Mutational study of a nanobody designed against a DUF6950 domain-containing protein

The target is a DUF6950 domain-containing protein, with the sequence: MVKPDLDALNDYIKKMRNVSFQWHTNDCFMFTNNAYKAMYGEGWADDWVGKYTKGGMYLKRDDLRKVFKSNTLQDAIDCKLTRVDHIPPKGALVTCDRARRWVIGEALGISVGTKAIFLGEKGLVSQQIDFITGAWIKA

The starting nanobody, numbered sequentially along its chain, is: QVQLVESGGGLVQAGGSLRLSCAASGITISDYNMAWYRQDPGKQRALVARISTDGLTDYDDSVKGRFTISRDNAKNTVHLQMNSLKPEDTAVYYCNAFNPFRRLNYWGQGTQVTVSS

The predicted pose of the binder on its target:
């Protein structure tokens, strides 16, 4: 198991509290990919950067299949990270269904313990870890 | 075989109350987040209320203060107390058991709630 730099994660999240949503620089994917860069020195899916169509409320289904080679967001993440079968540790990549949506029905965030941090319309929001829909770690 | 069986639906006048029940078999609900969803014709199912394994609750804004979800792990049941019912609450209500870590997601067959004006 690769251990995350959690102090770097905390510093990154503090930095991002005041940064506005913007496709390709600070969206749900970029927020989490850059959190991984802070923790591990590389993003969880650097090969996705800049490769998806911006606009609308959701990432388009065609981008998911064509760019991410998957039918669902969770399947795409399975190709990059190791799915967790328990309450995830700090630094885990998580999905939920009640934050700013990136793919139909789901948003990407980062666990910080009993909560997870997501990028909402007006900046970062937190959700209780109890209600995430999936979680992954770097093995 | 896993089954979730809803009961307690029916016809009620606006301002009235109903108590929905969900009896589970084939699973132990203490391991699951439990929820009630509603479905309107032609629409996707929408979350109404959910309760985590540890008892944390979350409600759709339209039902806060009127509906209460509860779980009884000893009886393997979940309830939705629906007070101050409105015609807009008319829908089929589904019980859901969900564990994302084991990728387990079970649904009941639904119970009709109809609120007349």
């Amino acid at each position: 198991m690769v251990k995350p730099d959690l102090d770097a994660l905390n510093d990154y999240i503090k930095k991002m509290r005041n940064v506005s949503f913007q496709w390709h620089t600070n969206d749900c994917f970029m927020f989490t990919n850059n959190a991984y860069k802070a923790m591990y020195g590389e993003g969880w899916a650097d090969d996705w950067v800049g490769k998806y169509t911006k606009g609308g409320m959701y990432l388009k289904r065609d981008d998911l299949r064509k760019v991410f080679k998957s039918n669902t967001l969770q399947d795409a993440i399975d190709c990059k990270l190791t799915r967790v079968d328990h309450i995830p540790p700090k630094g885990a990549l998580v999905t939920c269904d009640r934050a700013r949506r990136w793919v139909i029905g789901e948003a990407l965030g980062i666990s910080v313990g009993t909560k997870a941090i997501f990028l909402g319309e007006k900046g970062l929001v937190s959700q209780q870890i109890d209600f995430i829909t999936g979680a992954w770690i770097k093995a | 075989q896993v089954q979730l069986v809803e009961s307690g639906g029916g016809l009620v006048q606006a301002g009235g109350s109903l108590r929905l029940s969900c009896a589970a078999s084939g699973i132990t609900i203490s391991d699951y987040n439990m929820a009630w969803y509603r479905q309107d014709p032609g629409k996707q199912r929408a979350l109404v209320a959910r309760i985590s394994t540890d008892g944390l609750t979350d409600y759709d804004d339209s039902v806060k203060g009127r509906f209460t979800i509860s779980r009884d792990n000893a009886k393997n049941t979940v309830h939705l107390q629906m007070n101050s019912l409105k015609p807009e609450d008319t829908a089929v209500y589904y019980c859901n058991a969900f564990n994302p870590f084991r990728r387990l997601n079970y649904w009941g067959q639904g119970t009709q709630v109809t609120v007349s004006s």

All structures and binding outcomes here are predictions from a computed interface, not measurements.

The first step combines T53S, Y59W and F101L, and the modelled complex seems far more loosely bound. In the starting binder, F101 of CDR3 rests against target residues D85 to P88 and I132, whereas T53 has no lasting contact and Y59 only grazes the target's R98. The variant cannot be placed reliably, and this step alone does not show which mutation is responsible. The starting design remains the parent.

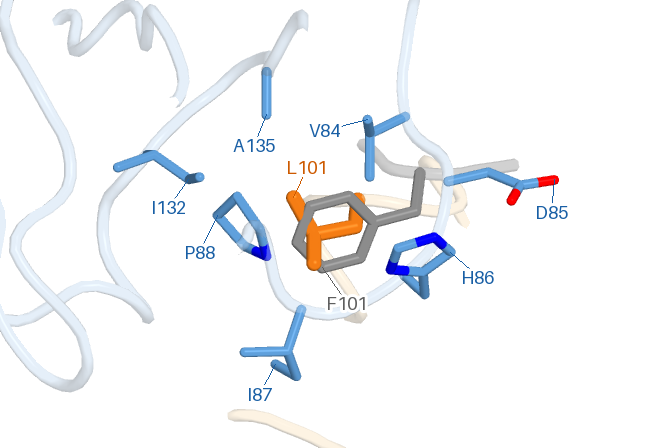
F101L near target residues D85 to P88 and I132, with the old side chain gray, the new one orange and the target blue. Dashes in these pictures mark polar contacts in a single prediction; the description keeps to bonds found in a majority of the models.

If F101L is made alone, the nanobody is predicted to bind far worse, again without a dependable pose. This mutation is therefore enough to disrupt this parent, perhaps because the smaller leucine covers less of the surface around the target's I87 and P88.

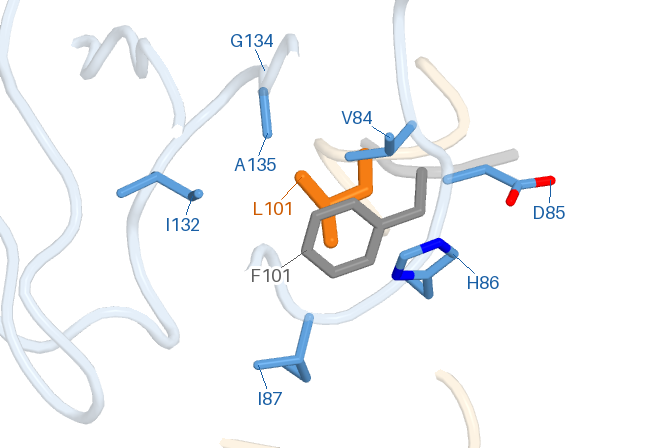
F101L beside target residues D85, H86, I87 and I132.

For D54K, in CDR2, the prediction is an improvement. The binder's aspartate sits close to the target's D130, which is also negative. The lysine only brushes D130, so the gain probably reflects relief of repulsion more than a new bond. This design becomes the parent.

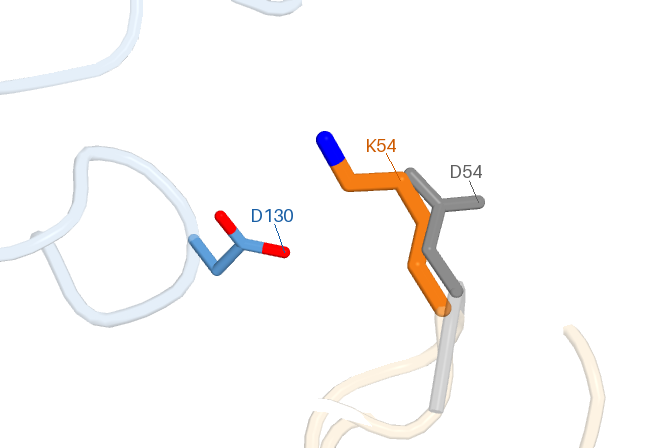
D54K next to target residue D130.

Bearing Y59W, F101L and N105D, the nanobody is expected to bind more strongly. Its L101 keeps the contacts with target residues D85, H86, I87 and I132, and exchanges P88 for G134. The binder's W59 scarcely reaches the target's R98, and position 105 has no steady contact before or after. Elsewhere, the binder's R102 now lies against target D85, its F98 shifts from target T133 to F131, and its D58 leaves F131. Leucine's effect at 101 thus appears to depend on the other mutations present, although the contacts do not show why. All three mutations are carried forward with D54K.

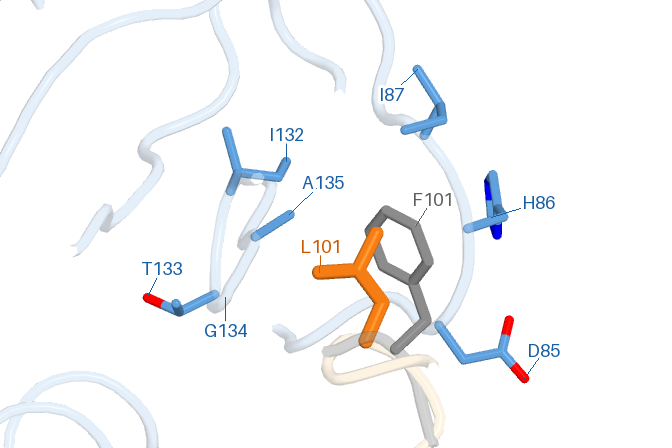
F101L among target residues D85, H86, I87, I132 and G134.

With I51A, L101I and R103L, the predicted complex is much looser, and no trustworthy pose emerges. In the parent, I51 skims target F131, L101 lies by target I87 and I132, and R103 leans on target R83 despite their shared charge. Isoleucine branches closer to the backbone than leucine and may fit poorly, but any of the three could be responsible.

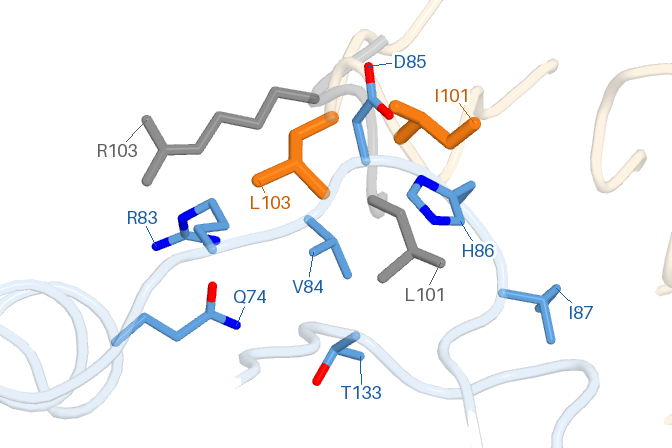
L101I and R103L laid onto the parent's pose, near target residues R83 to I87.

If L101P is introduced, predicted binding is far worse and the pose becomes uncertain. Proline probably cannot reproduce leucine's reach toward the target's H86, I87 and I132. It also follows the binder's P100, and consecutive prolines may force CDR3 into an unsuitable shape.

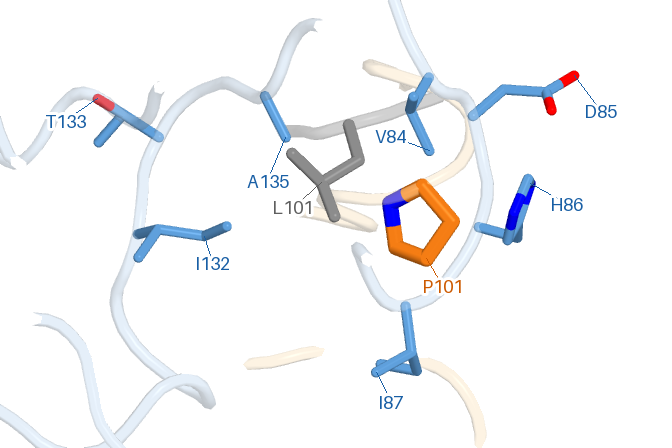
L101P near target residues D85, H86, I87 and I132.

D58Y, in CDR2, amounts to a large computed setback. The parent's D58 forms a salt bridge with the target's R98, which a bulky, neutral tyrosine cannot replace. The variant has no reliable placement, but loss of this charge pair is a plausible cause.

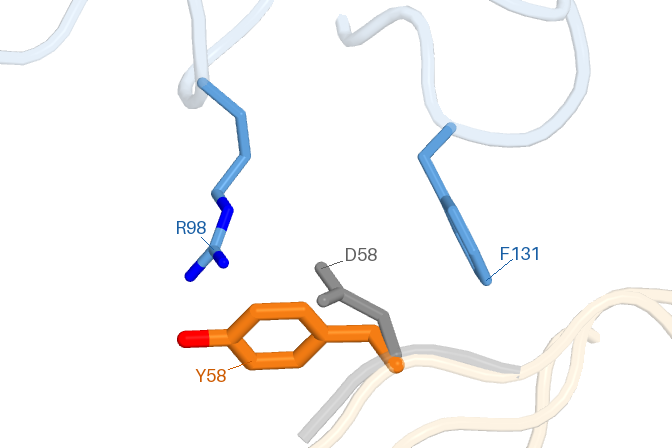
D58Y laid onto the parent's pose, with target residues R98 and F131.

Carrying R102K, the nanobody binds with about the same predicted strength. Like arginine, the lysine lies against the target's D85 and donates a hydrogen bond to its backbone. It also adds a salt bridge to D85, without evident benefit. Either long, positive side chain seems to serve, and the parent keeps R102.

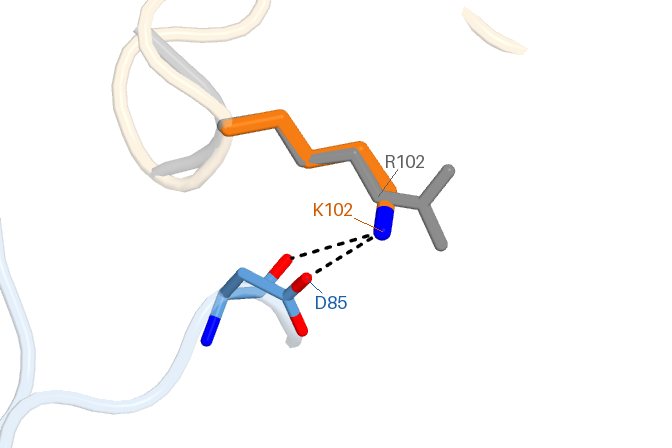
R102K beside target residue D85.

With R102Y, the modelled complex appears far less tightly bound and has no well-defined arrangement. A rigid, uncharged ring is presumably a poor substitute for a flexible, positive side chain that reaches the backbone of the target's acidic D85.

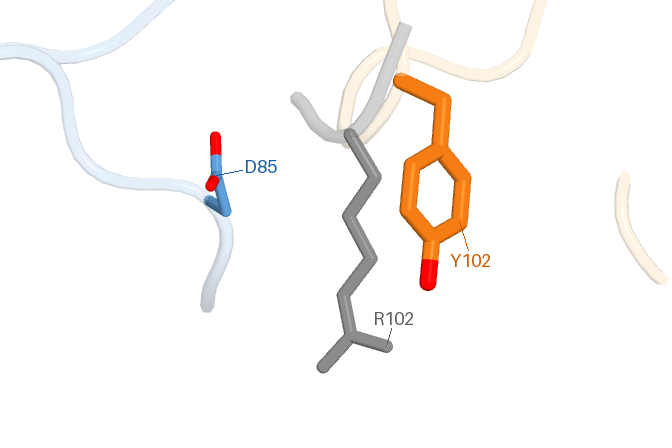
R102Y beside target residue D85.

If R50H, D58E and R102S are made together, the nanobody is expected to bind much worse. In the parent, R50 pairs with target D97 and touches F131, D58 pairs with target R98, and R102 holds target D85. Histidine is shorter than arginine and mostly neutral, glutamate moves the negative charge outward, and serine has little reach. Each could weaken a polar contact, but no dependable pose shows which does.

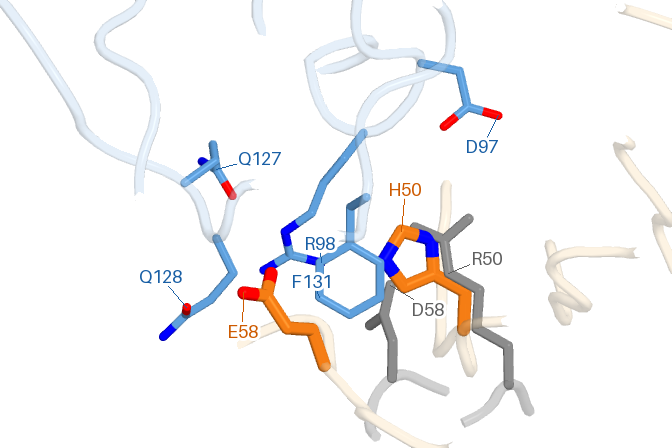
D58E and R50H with target residues D97, R98, Q128 and F131.

The prediction for L56F, L101F and R103E is a large setback. The binder's E103 forms a salt bridge with target R83, and its F101 reaches target P88. However, F56 loses the contact that leucine makes with target F131. The binder's N33 and F98 also leave F131, and its R102 no longer lies against target D85. New contacts from the binder's L47, D58 and F98 do not compensate, and an added charge pair is evidently no guarantee of a better interface.

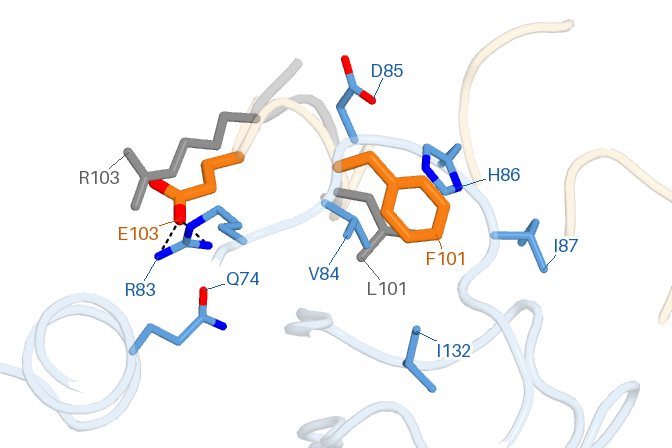
L101F and R103E near target residues R83 to I87 and I132.

Bearing P100A, L101Y and R102N, the nanobody is predicted to bind less strongly. Its A100 still meets target T133, and Y101 keeps leucine's partners except target G134, but N102 loses all steady contact, including the hydrogen bond to target D85. The binder's F98 also moves from target F131 to T133. These losses may contribute, though their effects cannot be separated here.

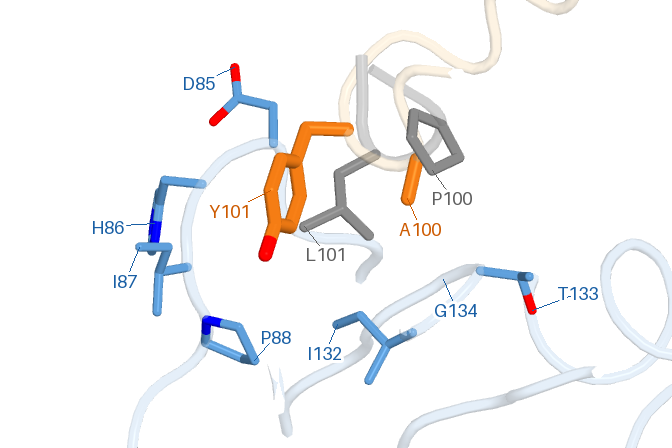
L101Y and P100A near target residues D85 to P88, I132 and T133.

With L101F alone, the computed complex seems more loosely bound. The ring keeps most of leucine's contacts but misses target G134. The binder's F98 returns from target F131 to T133, its D58 regains F131, and its R102 stops resting on target D85. This reversal shows that leucine is preferred in the current parent, possibly because it lets neighbouring CDR3 residues settle against the target.

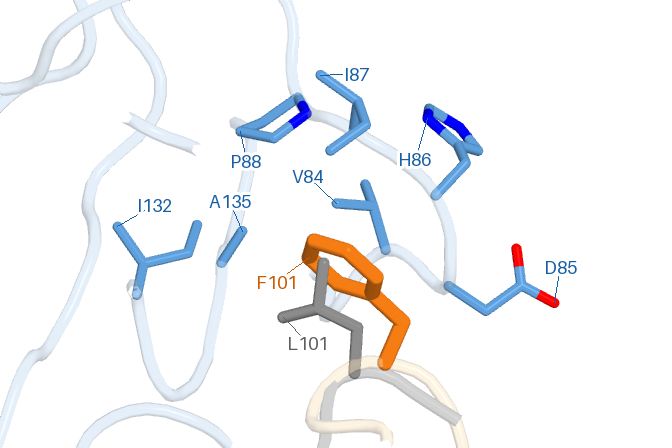
L101F among target residues D85 to P88 and I132.

If D58I, R102L and R103K are combined, the nanobody is expected to bind far worse, and its position on the target is unresolved. Isoleucine cannot form the parent's salt bridge with target R98, and a leucine side chain cannot hydrogen-bond to target D85. The lysine at 103 preserves the positive charge that sits near target R83, so the other two mutations are the likelier causes, though none is tested alone.

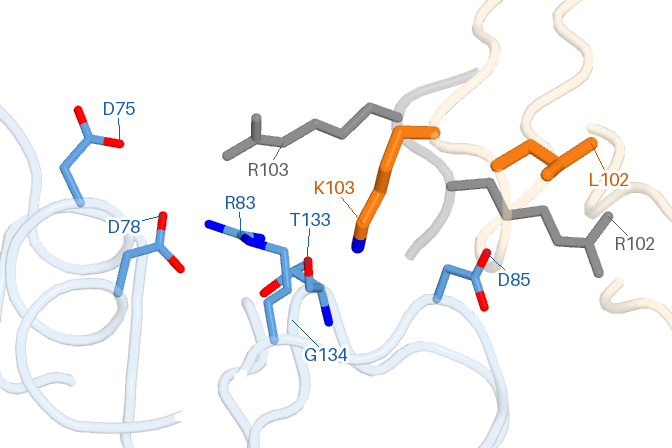
R103K and R102L laid onto the parent's pose, near target residues D78, R83 and D85.

For L101Y alone, the predicted result is a setback. Tyrosine touches target P88 in place of G134, while the binder loses the close fit of F98 to target F131 and of R102 to target D85. Phenylalanine brings the same two losses, which suggests that, in this parent, an aromatic ring at 101 displaces its neighbours.

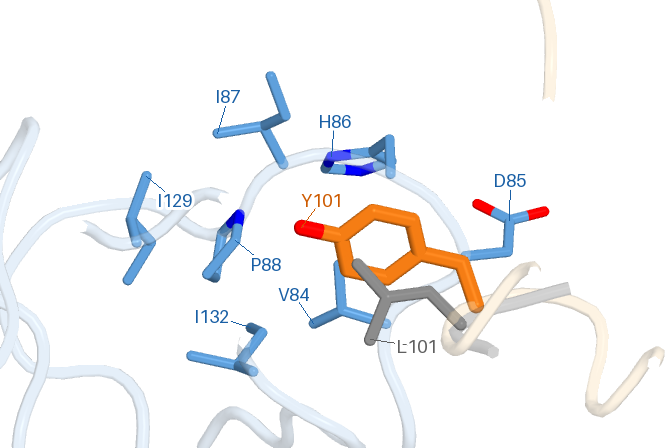
L101Y among target residues D85 to P88 and I132.

Bearing N33S, T53S and F98L, the nanobody binds much less strongly in the model. The parent's N33, in CDR1, and F98, in CDR3, both rest on target F131. The shorter S33 only grazes that ring, L98 makes no lasting contact, and position 53 has none before or after. The binder's R50 also loses its salt bridge with target D97. Smaller side chains around target F131 may therefore loosen the wider interface, although no single mutation can be blamed.

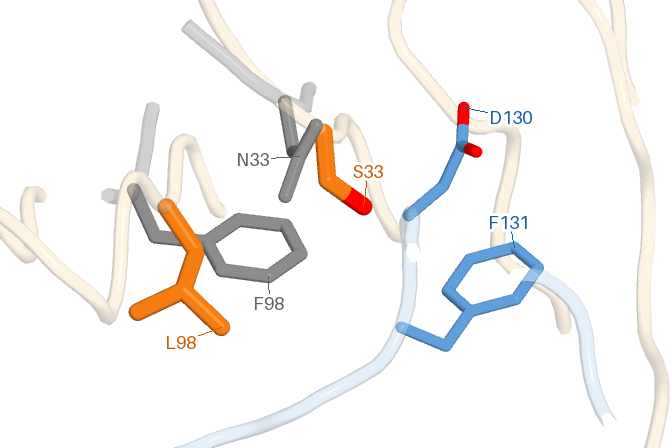
N33S and F98L beside target residues D130 and F131.

The best design overall is the one from the fourth step, carrying D54K, Y59W, F101L and N105D. It is predicted to bind far better than the starting nanobody, with moderate confidence in the modelled interface. Its sequence is: QVQLVESGGGLVQAGGSLRLSCAASGITISDYNMAWYRQDPGKQRALVARISTKGLTDWDDSVKGRFTISRDNAKNTVHLQMNSLKPEDTAVYYCNAFNPLRRLDYWGQGTQVTVSS

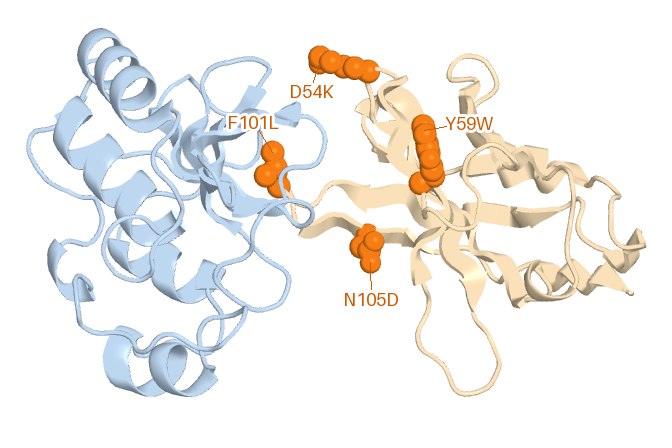
The whole final complex, with the target pale blue, the binder pale orange and the side chains that differ from the start as orange spheres.

The predictions favor a binder that surrounds the target's F131, here with N33, R50, S52, L56 and F98, and complements the charges nearby. The binder's R50 pairs with target D97, its D58 pairs with target R98, and its S52 hydrogen-bonds to target D130, beside which lysine at binder position 54 does better than aspartate. In CDR3, P100 rests on target T133, and position 101 supplies a hydrophobic side chain against target D85 to I87 and I132. Leucine is the best residue tried there when K54, W59 and D105 are present, although it does far worse than phenylalanine in the starting design. Position 102 is best served by a long, positive side chain, arginine or lysine, that reaches target D85. In the final design, the predictions argue against proline or an aromatic ring at 101 and tyrosine at 58 or 102. Less certainly, since the evidence comes from combined mutations, they also discourage shrinking the side chains around target F131 or replacing R50 and R103.